# A minibinder against the strand and helix of CheD

Let's begin with a phenylalanine. It sits on a strand of our target, the probable bacterial chemoreceptor glutamine deamidase CheD, and together with leucines from a nearby helix it offers a hydrophobic patch. Every structure and every change in binding you will meet here is computed, and none is measured.

Here is the target: MPIFIGVGEFGVSNRIGEVLKTMALGSCIAVIALAPQKGVAGLLHIQLPESSINPGLAADKPGMFADTGIPLLLQLLQQAGCSQKELTIKLAGAAQILDPNNTFSIGKRNYLATKKFLWANRLFPKPEDVGGNFSRTVVLTVGQEKVLLSCPSRGEWVF

And here is our 93-residue starting binder: MEKLILKVIRLFVKFFFKRGKNMNIPFTLNGIRFEYKAKKDGDNYIFRFRLRKDDGKMKEIVIVETEEEIKEVLKDGSELFKELEKAIKEVFR

Modelled complex:
């Protein structure tokens, strides 16, 4: 049975074959952390770029924000048996929502903040499947390097 | 699993002292949903780990101790550390 990682949540598993899944990502971004040779994976579902936007929410749900969520994901991965050197980081989501009165979309802000805080931890995501104007559902399986993405209008693909 | 949960409990206890603010951290580890809450209440620190097991029942591990005694929870082989290990075993029994 898949384990759903909801908005502002994160999870880690060292049980090979366990499935972690988001629901459809709009402007949210998924941080996908994989160490298939160690049998460890993690998934973080960020909705907002930085905790300064809502410090109270950051205290109650730190996975909502890139700056508070990313360190917690990495620490949990380390406890599960994986060092940062062993991680492949992938990004998915961060779609651009129609916003005629905004010069900078929330999806793009999420993407840039996520890259900033990953880079601050010397982590460089590769590959990325971000942007566009469509939703993505993420499915990862512990022990596998390929990640399944889906969108109702586009079908399924891997990256 | 019991050893991993012990490591994670000790990590979050240490993280609370580093941050110094009330905390609520929901997370999932190996398919089990956890909610970690931490606060200071007078001279006591309260660390609560609530979890939902496969049977849908809620279980929890609660640590209520003074700052000095919490330092003992972080020491391997202390009496409070052994009580924590016992509590984890009972939750997963």
């Amino acid at each position: 049975m898949p384990i759903f990682i909801g908005v502002g949540e994160f999870g880690v598993s060292n049980r090979i074959g366990e499935v972690l899944k988001t629901m459809a990502l709009g402007s949210c971004i998924a941080v996908i952390a994989l160490a298939p040779q160690k049998g460890v994976a993690g998934l973080l579902h960020i909705q907002l770029p930085e905790s300064s936007i809502n410090p109270g929410l950051a205290a109650d749900k730190p996975g909502m924000f890139a700056d508070t969520g990313i360190p917690l994901l990495l620490q949990l991965l380390q406890q599960a048996g994986c060092s940062q050197k062993e991680l492949t980081i992938k990004l998915a989501g961060a779609a651009q929502i129609l916003d005629p009165n905004n010069t900078f979309s929330i999806g793009k802000r999420n993407y840039l903040a996520t890259k900033k805080f990953l880079w601050a931890n010397r982590l460089f995501p590769k590959p990325e499947d971000v942007g566009g104007n469509f939703s993505r559902t993420v499915v990862l399986t512990v022990g596998q390097e390929k990640v399944l993405l889906s969108c109702p209008s586009r079908g399924e693909w891997v990256f | 699993m019991e050893k991993l949960i012990l490591k994670v409990i000790r990590l979050f206890v240490k993280f609370f002292f580093k941050r110094g603010k009330n905390m609520n951290i929901p997370f999932t580890l190996n398919g089990i949903r956890f909610e970690y809450k931490a606060k200071k209440d007078g001279d006591n620190y309260i660390f609560r780990f609530r979890l939902r097991k496969d049977d849908g029942k809620m279980k929890e591990i609660v640590i209520v101790e003074t700052e000095e005694e919490i330092k003992e929870v972080l020491k391997d082989g202390s009496e409070l550390f052994k009580e924590l290990e016992k509590a984890i075993k009972e939750v997963f029994r």

That phenylalanine is CheD's Phe10. The binder's first strand pairs with CheD's backbone at Phe10 and Val12, while its first helix lies against CheD's Leu72, Gln75, Leu76 and Gln79. At each step a script makes several swaps in the best binder so far, which we call the working design. Swaps are always in the binder.

## The helix face and the loop after the strand

Step one adds Lys7Arg, Arg10Ser, Leu11Phe and Ile63Leu, which should make binding much weaker. Originally, Leu11 rests on CheD's Gln75 and Gln79, Lys7 grazes Gln79, and the other two make no lasting contact. The variant has no reliable placement on CheD, so we have no new contacts to explain the loss.

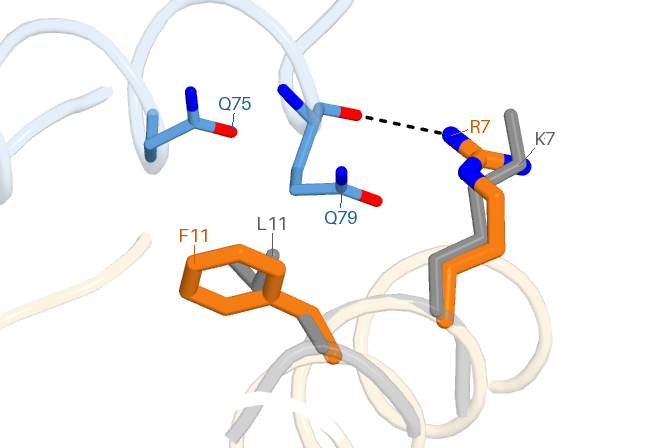
Leu11Phe and Lys7Arg beside CheD's Gln75 and Gln79, with old side chains gray, new ones orange and target residues blue. In every panel, a dashed line is a polar contact in that particular model; the text counts only contacts that most of the models share.

In step two, with Phe12Trp, Phe27Leu, Asn30Asp and Arg33Gln, the predicted interaction is greatly weakened, and the pose is uncertain. Phe12 only brushes CheD, but Phe27 covers its Phe10 and Leu76, Asn30 hydrogen-bonds to its Val12, Asn14 and Arg15, and Arg33 forms a salt bridge with its Glu9. Aspartate lacks asparagine's side-chain donor, and glutamine lacks arginine's charge; either could matter.

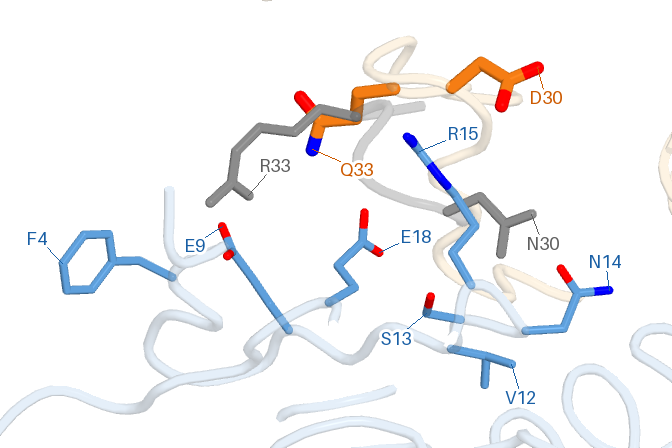
Asn30Asp and Arg33Gln, laid onto the earlier pose, near CheD's Glu9, Asn14 and Arg15.

## The two ends of the first helix

Bearing Leu4Phe, Arg19Pro, Asn22Glu and Phe27Tyr, step three's binder is expected to bind far less strongly. Leu4 normally leans on CheD's Gln79, while Arg19 and Asn22 skim its Ala59. With no dependable pose, we can only infer: proline may disrupt the helix, and tyrosine brings a hydroxyl toward the hydrophobic patch.

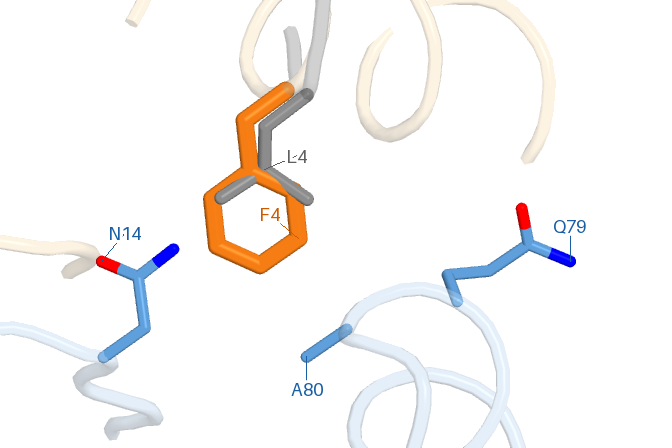
Leu4Phe near CheD's Asn14, Gln79 and Ala80.

Step four pairs Leu4Phe with Phe49Ile, and predicted affinity falls steeply. Phe49, on the third strand, has no stable contact with CheD, so shrinking it might disturb the binder's own packing. The complex is too uncertain to tell.

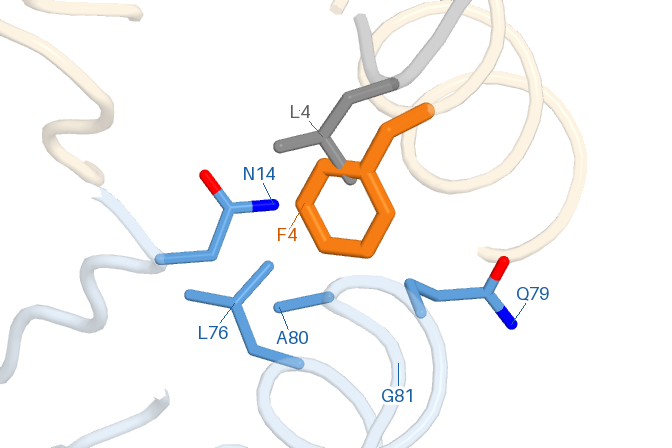
Leu4Phe, laid onto the earlier pose, near CheD's Leu76, Gln79 and Ala80.

Step five brings Arg19Asp, Asn22Leu and Leu29Met, and the modelled hold is much looser than the working design's. Of the original residues, Leu29 is the most engaged, packing against CheD's Val12 and Leu76. Flexible methionine may fit there less well, but no trustworthy pose confirms it.

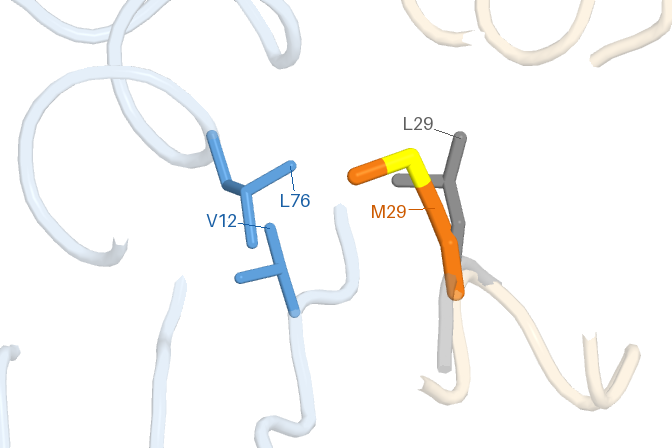
Leu29Met beside CheD's Val12 and Leu76.

Adding Lys7Arg, Val8Ala, Leu11Phe and Phe15Tyr in step six should make binding weaker. This reshapes the helix face, where Val8 meets CheD's Leu76 and Phe15 meets its Leu72. The variant's placement is unresolved, leaving the cause open.

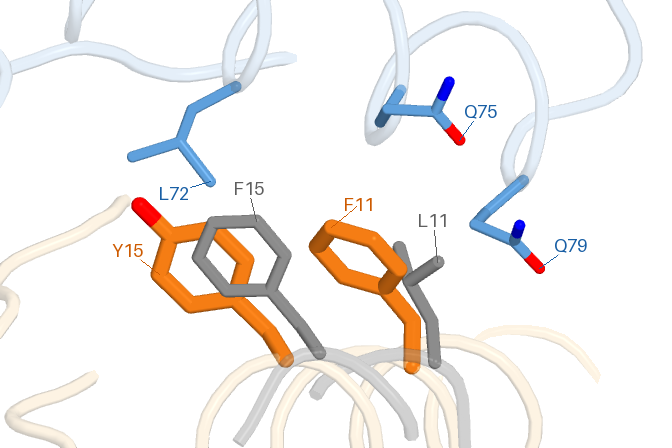
Leu11Phe and Phe15Tyr facing CheD's Leu72, Gln75 and Gln79.

With Leu4Phe and Asp41Lys in step seven, the computed interaction weakens sharply. Asp41, on the second strand, has no regular partner on CheD. Without a credible pose, we cannot separate its charge reversal from the added bulk near CheD's Gln79.

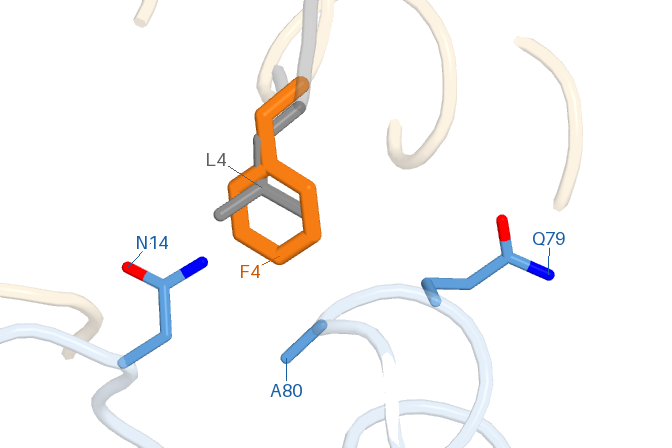
Leu4Phe, laid onto the earlier pose, beside CheD's Asn14, Gln79 and Ala80.

## The paired strand and its flanks

Carrying Phe15Trp, Pro26Tyr and Arg33Phe, step eight's binder is predicted to bind far less strongly, with no settled pose. Phe15 ordinarily touches CheD's Leu72, and Pro26 its Lys61. Phenylalanine can supply neither Arg33's salt bridge to Glu9 nor its hydrogen bond to the backbone of CheD's Phe4, which plausibly contributes.

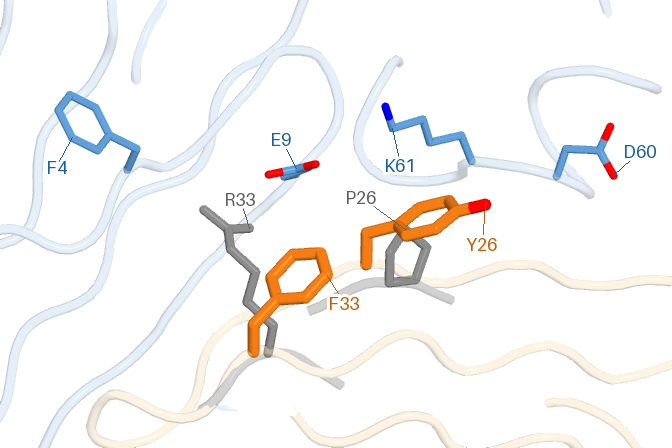
Pro26Tyr and Arg33Phe near CheD's Phe4, Glu9, Asp60 and Lys61.

Step nine combines Leu4Phe and Met23Arg, and expected affinity is greatly diminished. Met23, early in the first strand, only grazes CheD's Ala59. That marginal contact explains little, and the variant's position is uncertain.

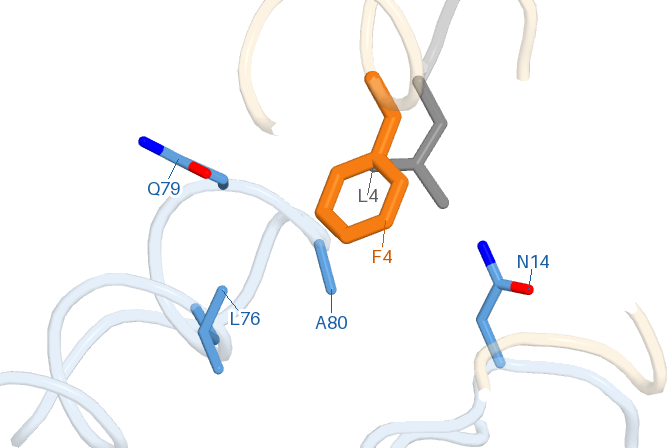
Leu4Phe with CheD's Leu76, Gln79 and Ala80.

Step ten makes Val8Leu, Leu29Met, Gly31Arg and Arg33Ile, and the predicted grip is far looser, again without a firm placement. The first two alter residues touching CheD's Leu76, and Arg33Ile removes the charge facing its Glu9. Gly31 bonds through its backbone to CheD's Glu18; arginine complements that acid in principle, but the loop may need glycine's flexibility.

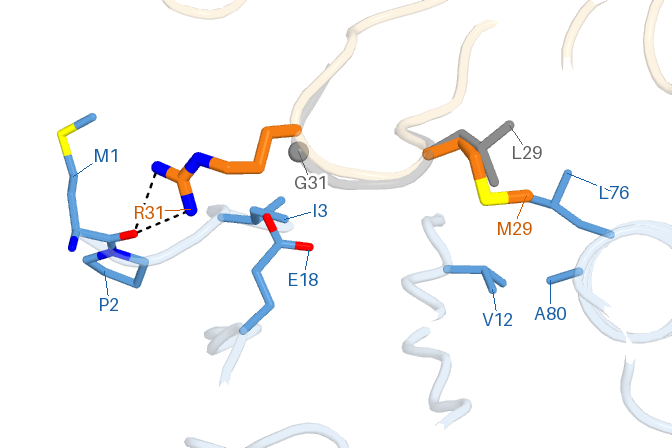
Gly31Arg and Leu29Met near CheD's Val12, Glu18 and Leu76.

Introducing Arg19Phe and Asn24Arg in step eleven should weaken binding. Arg19 is peripheral, whereas Asn24 hydrogen-bonds to the backbone of CheD's Ala59 and Asp60. An arginine near Asp60 sounds attractive, but no convincing pose emerges to show a salt bridge. Our working design is still the starting one.

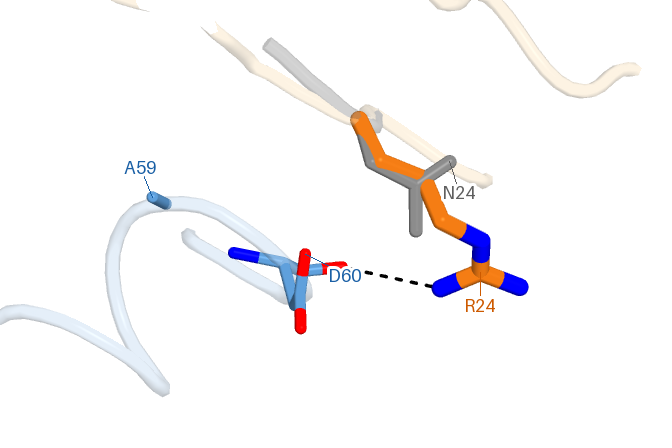
Asn24Arg beside CheD's Ala59 and Asp60.

In step twelve, with Lys7Arg and Thr28Ile, the modelled interaction is strengthened. Where lysine grazed CheD's Gln79, Arg7 hydrogen-bonds to both its side chain and its backbone. Ile28 keeps the strand pairing and trades threonine's contact with CheD's Ile3 for packing against Ile5 and Glu9. Isoleucine suits a strand and offers more hydrophobic surface, which probably helps. Arg7 also appears in two earlier losses, so we cannot credit it alone. Both swaps enter the working design.

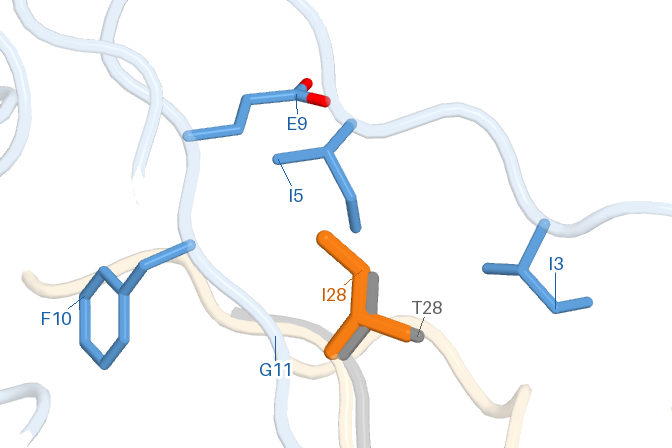
Thr28Ile among CheD's Ile3, Ile5, Glu9 and Phe10.

Bearing Arg7Ser, Val8Thr and Asn30Thr, step thirteen's binder should bind much less strongly, and its pose is unreliable. Serine is probably too short for Arg7's bonds to CheD's Gln79. Threonine puts a hydroxyl where Val8 meets Leu76 and Gln79, and may not reproduce Asn30's bonds to Asn14. We discard these swaps.

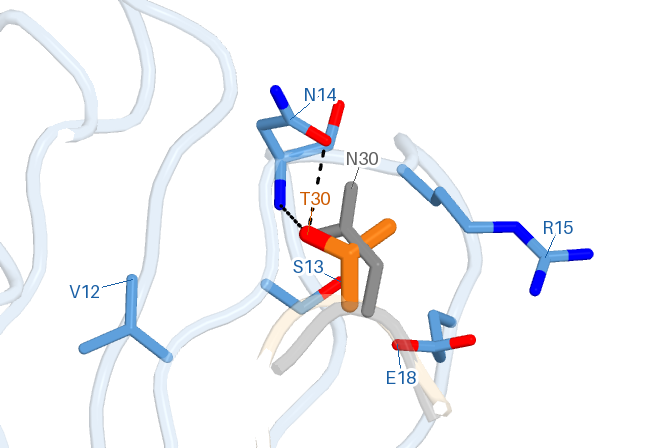
Asn30Thr beside CheD's Val12, Asn14 and Arg15.

## The first helix and the start of the strand

Step fourteen makes Val8Ala, Leu11Phe, Phe15Tyr and Glu72Lys, and predicted affinity improves greatly. Phe11 keeps leucine's contacts with CheD's Gln75 and Gln79 and also reaches Leu72, where Tyr15 packs as phenylalanine did. Ala8 now only brushes Leu76, perhaps leaving room for the new ring, and the binder's Leu4 gains contact with CheD's Ala80. Position 72, on the binder's second helix, has no lasting contact before or after.

Now recall step six, which had these same first-helix residues and lost. The only differences are Ile28 and Lys72, so this face apparently depends on one or both. All four swaps are carried forward.

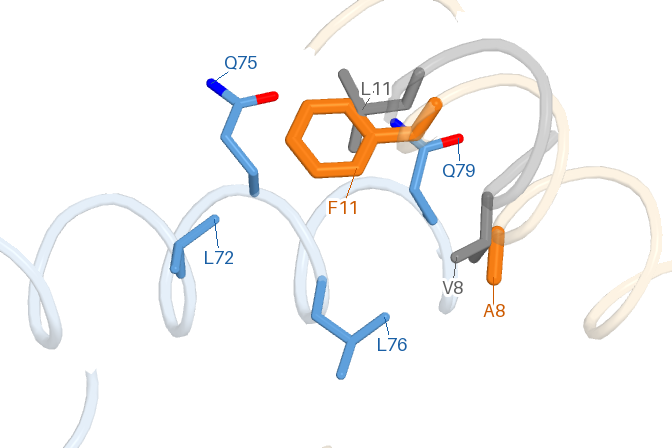
Leu11Phe and Val8Ala against CheD's Leu72, Gln75, Leu76 and Gln79.

With Phe12Met and Met23Arg in step fifteen, the computed hold is looser. Met12 loses phenylalanine's faint contacts with CheD's Leu72 and Leu76. Yet Arg23 gains a salt bridge to CheD's Asp60 and hydrogen bonds to the backbone of Gly56 and Ala59, while Asn22 bonds to Ala58. The contacts don't account for this loss, though exposed polar bonds often barely repay the cost of shedding water. The working design stays as it is.

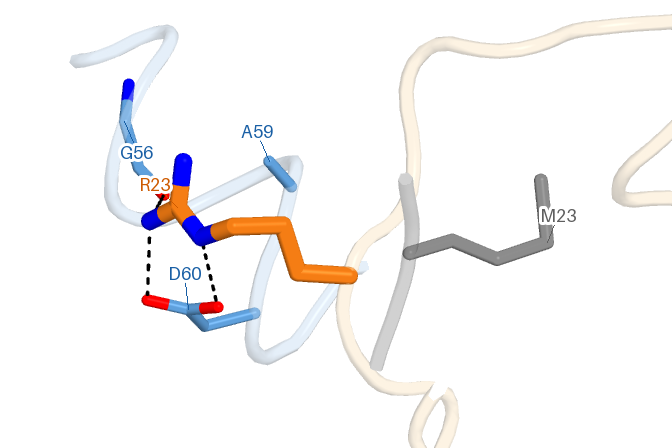
Met23Arg beside CheD's Gly56, Ala59 and Asp60.

Adding Leu4Phe, Phe12Met and Val13Ile in step sixteen should make binding tighter. Where leucine touched CheD's Ala80, the ring spans Val12, Gln79 and Ala80. Met12 just grazes Leu72, and position 13 still has no sustained contact. Meanwhile, Asn24 loses its backbone bond to CheD's Ala59, and Leu29 its packing on Val12 and Leu76. The ring's wider reach may outweigh those losses, but Leu4Phe figures in four failures on the starting binder, so any benefit seems to depend on its surroundings. We keep all three swaps.

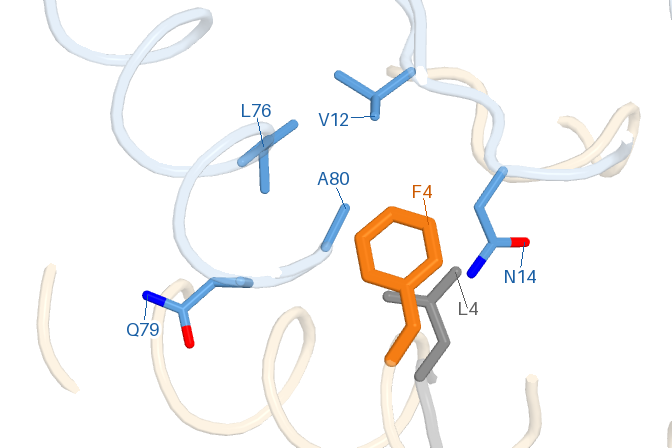
Leu4Phe among CheD's Val12, Gln79 and Ala80.

## What CheD wants from a binder

Step sixteen gives our best design, with a confidently modelled interface and far stronger predicted binding than the start.

Here is its sequence: MEKFILRAIRFMIKYFFKRGKNMNIPFILNGIRFEYKAKKDGDNYIFRFRLRKDDGKMKEIVIVETEEEIKKVLKDGSELFKELEKAIKEVFR

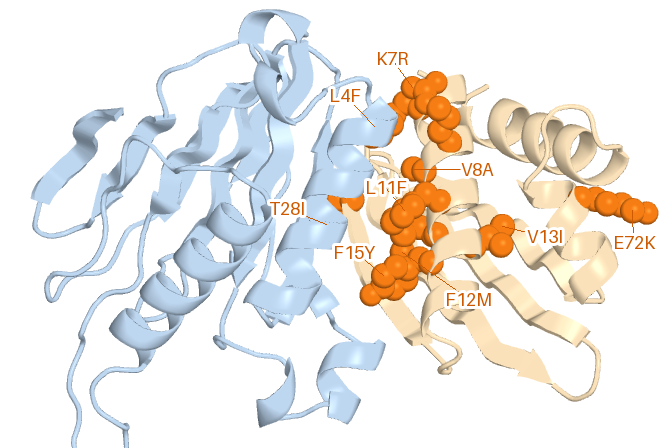
The final complex, with CheD pale blue, the binder pale orange, and side chains that differ from the start as orange spheres.

The predictions favor a strand paired with CheD's Phe10 and Val12, with hydrophobic Ile25 and Phe27 over Phe10, Pro26 against Lys61, and Ile28 against Ile5 and Glu9. Beyond it, they favor keeping Asn30 for hydrogen bonds around CheD's Asn14, Gly31 by Glu18, and a positive Arg33 facing Glu9.

With that strand in place, they favor aromatic rings at binder positions 4, 11 and 15 along CheD's helix, a small residue at 8, and an arginine at 7 reaching CheD's Gln79. The helix face succeeds in a design that also carries Ile28 and Lys72.

As for what to avoid, every variant that replaces Phe27, Leu29, Asn30 or Arg33 is predicted to lose, as is every one with a new arginine at 23 or 24, near CheD's Asp60. All these swaps come in groups, so take them as guidance about combinations, with no single residue proven responsible.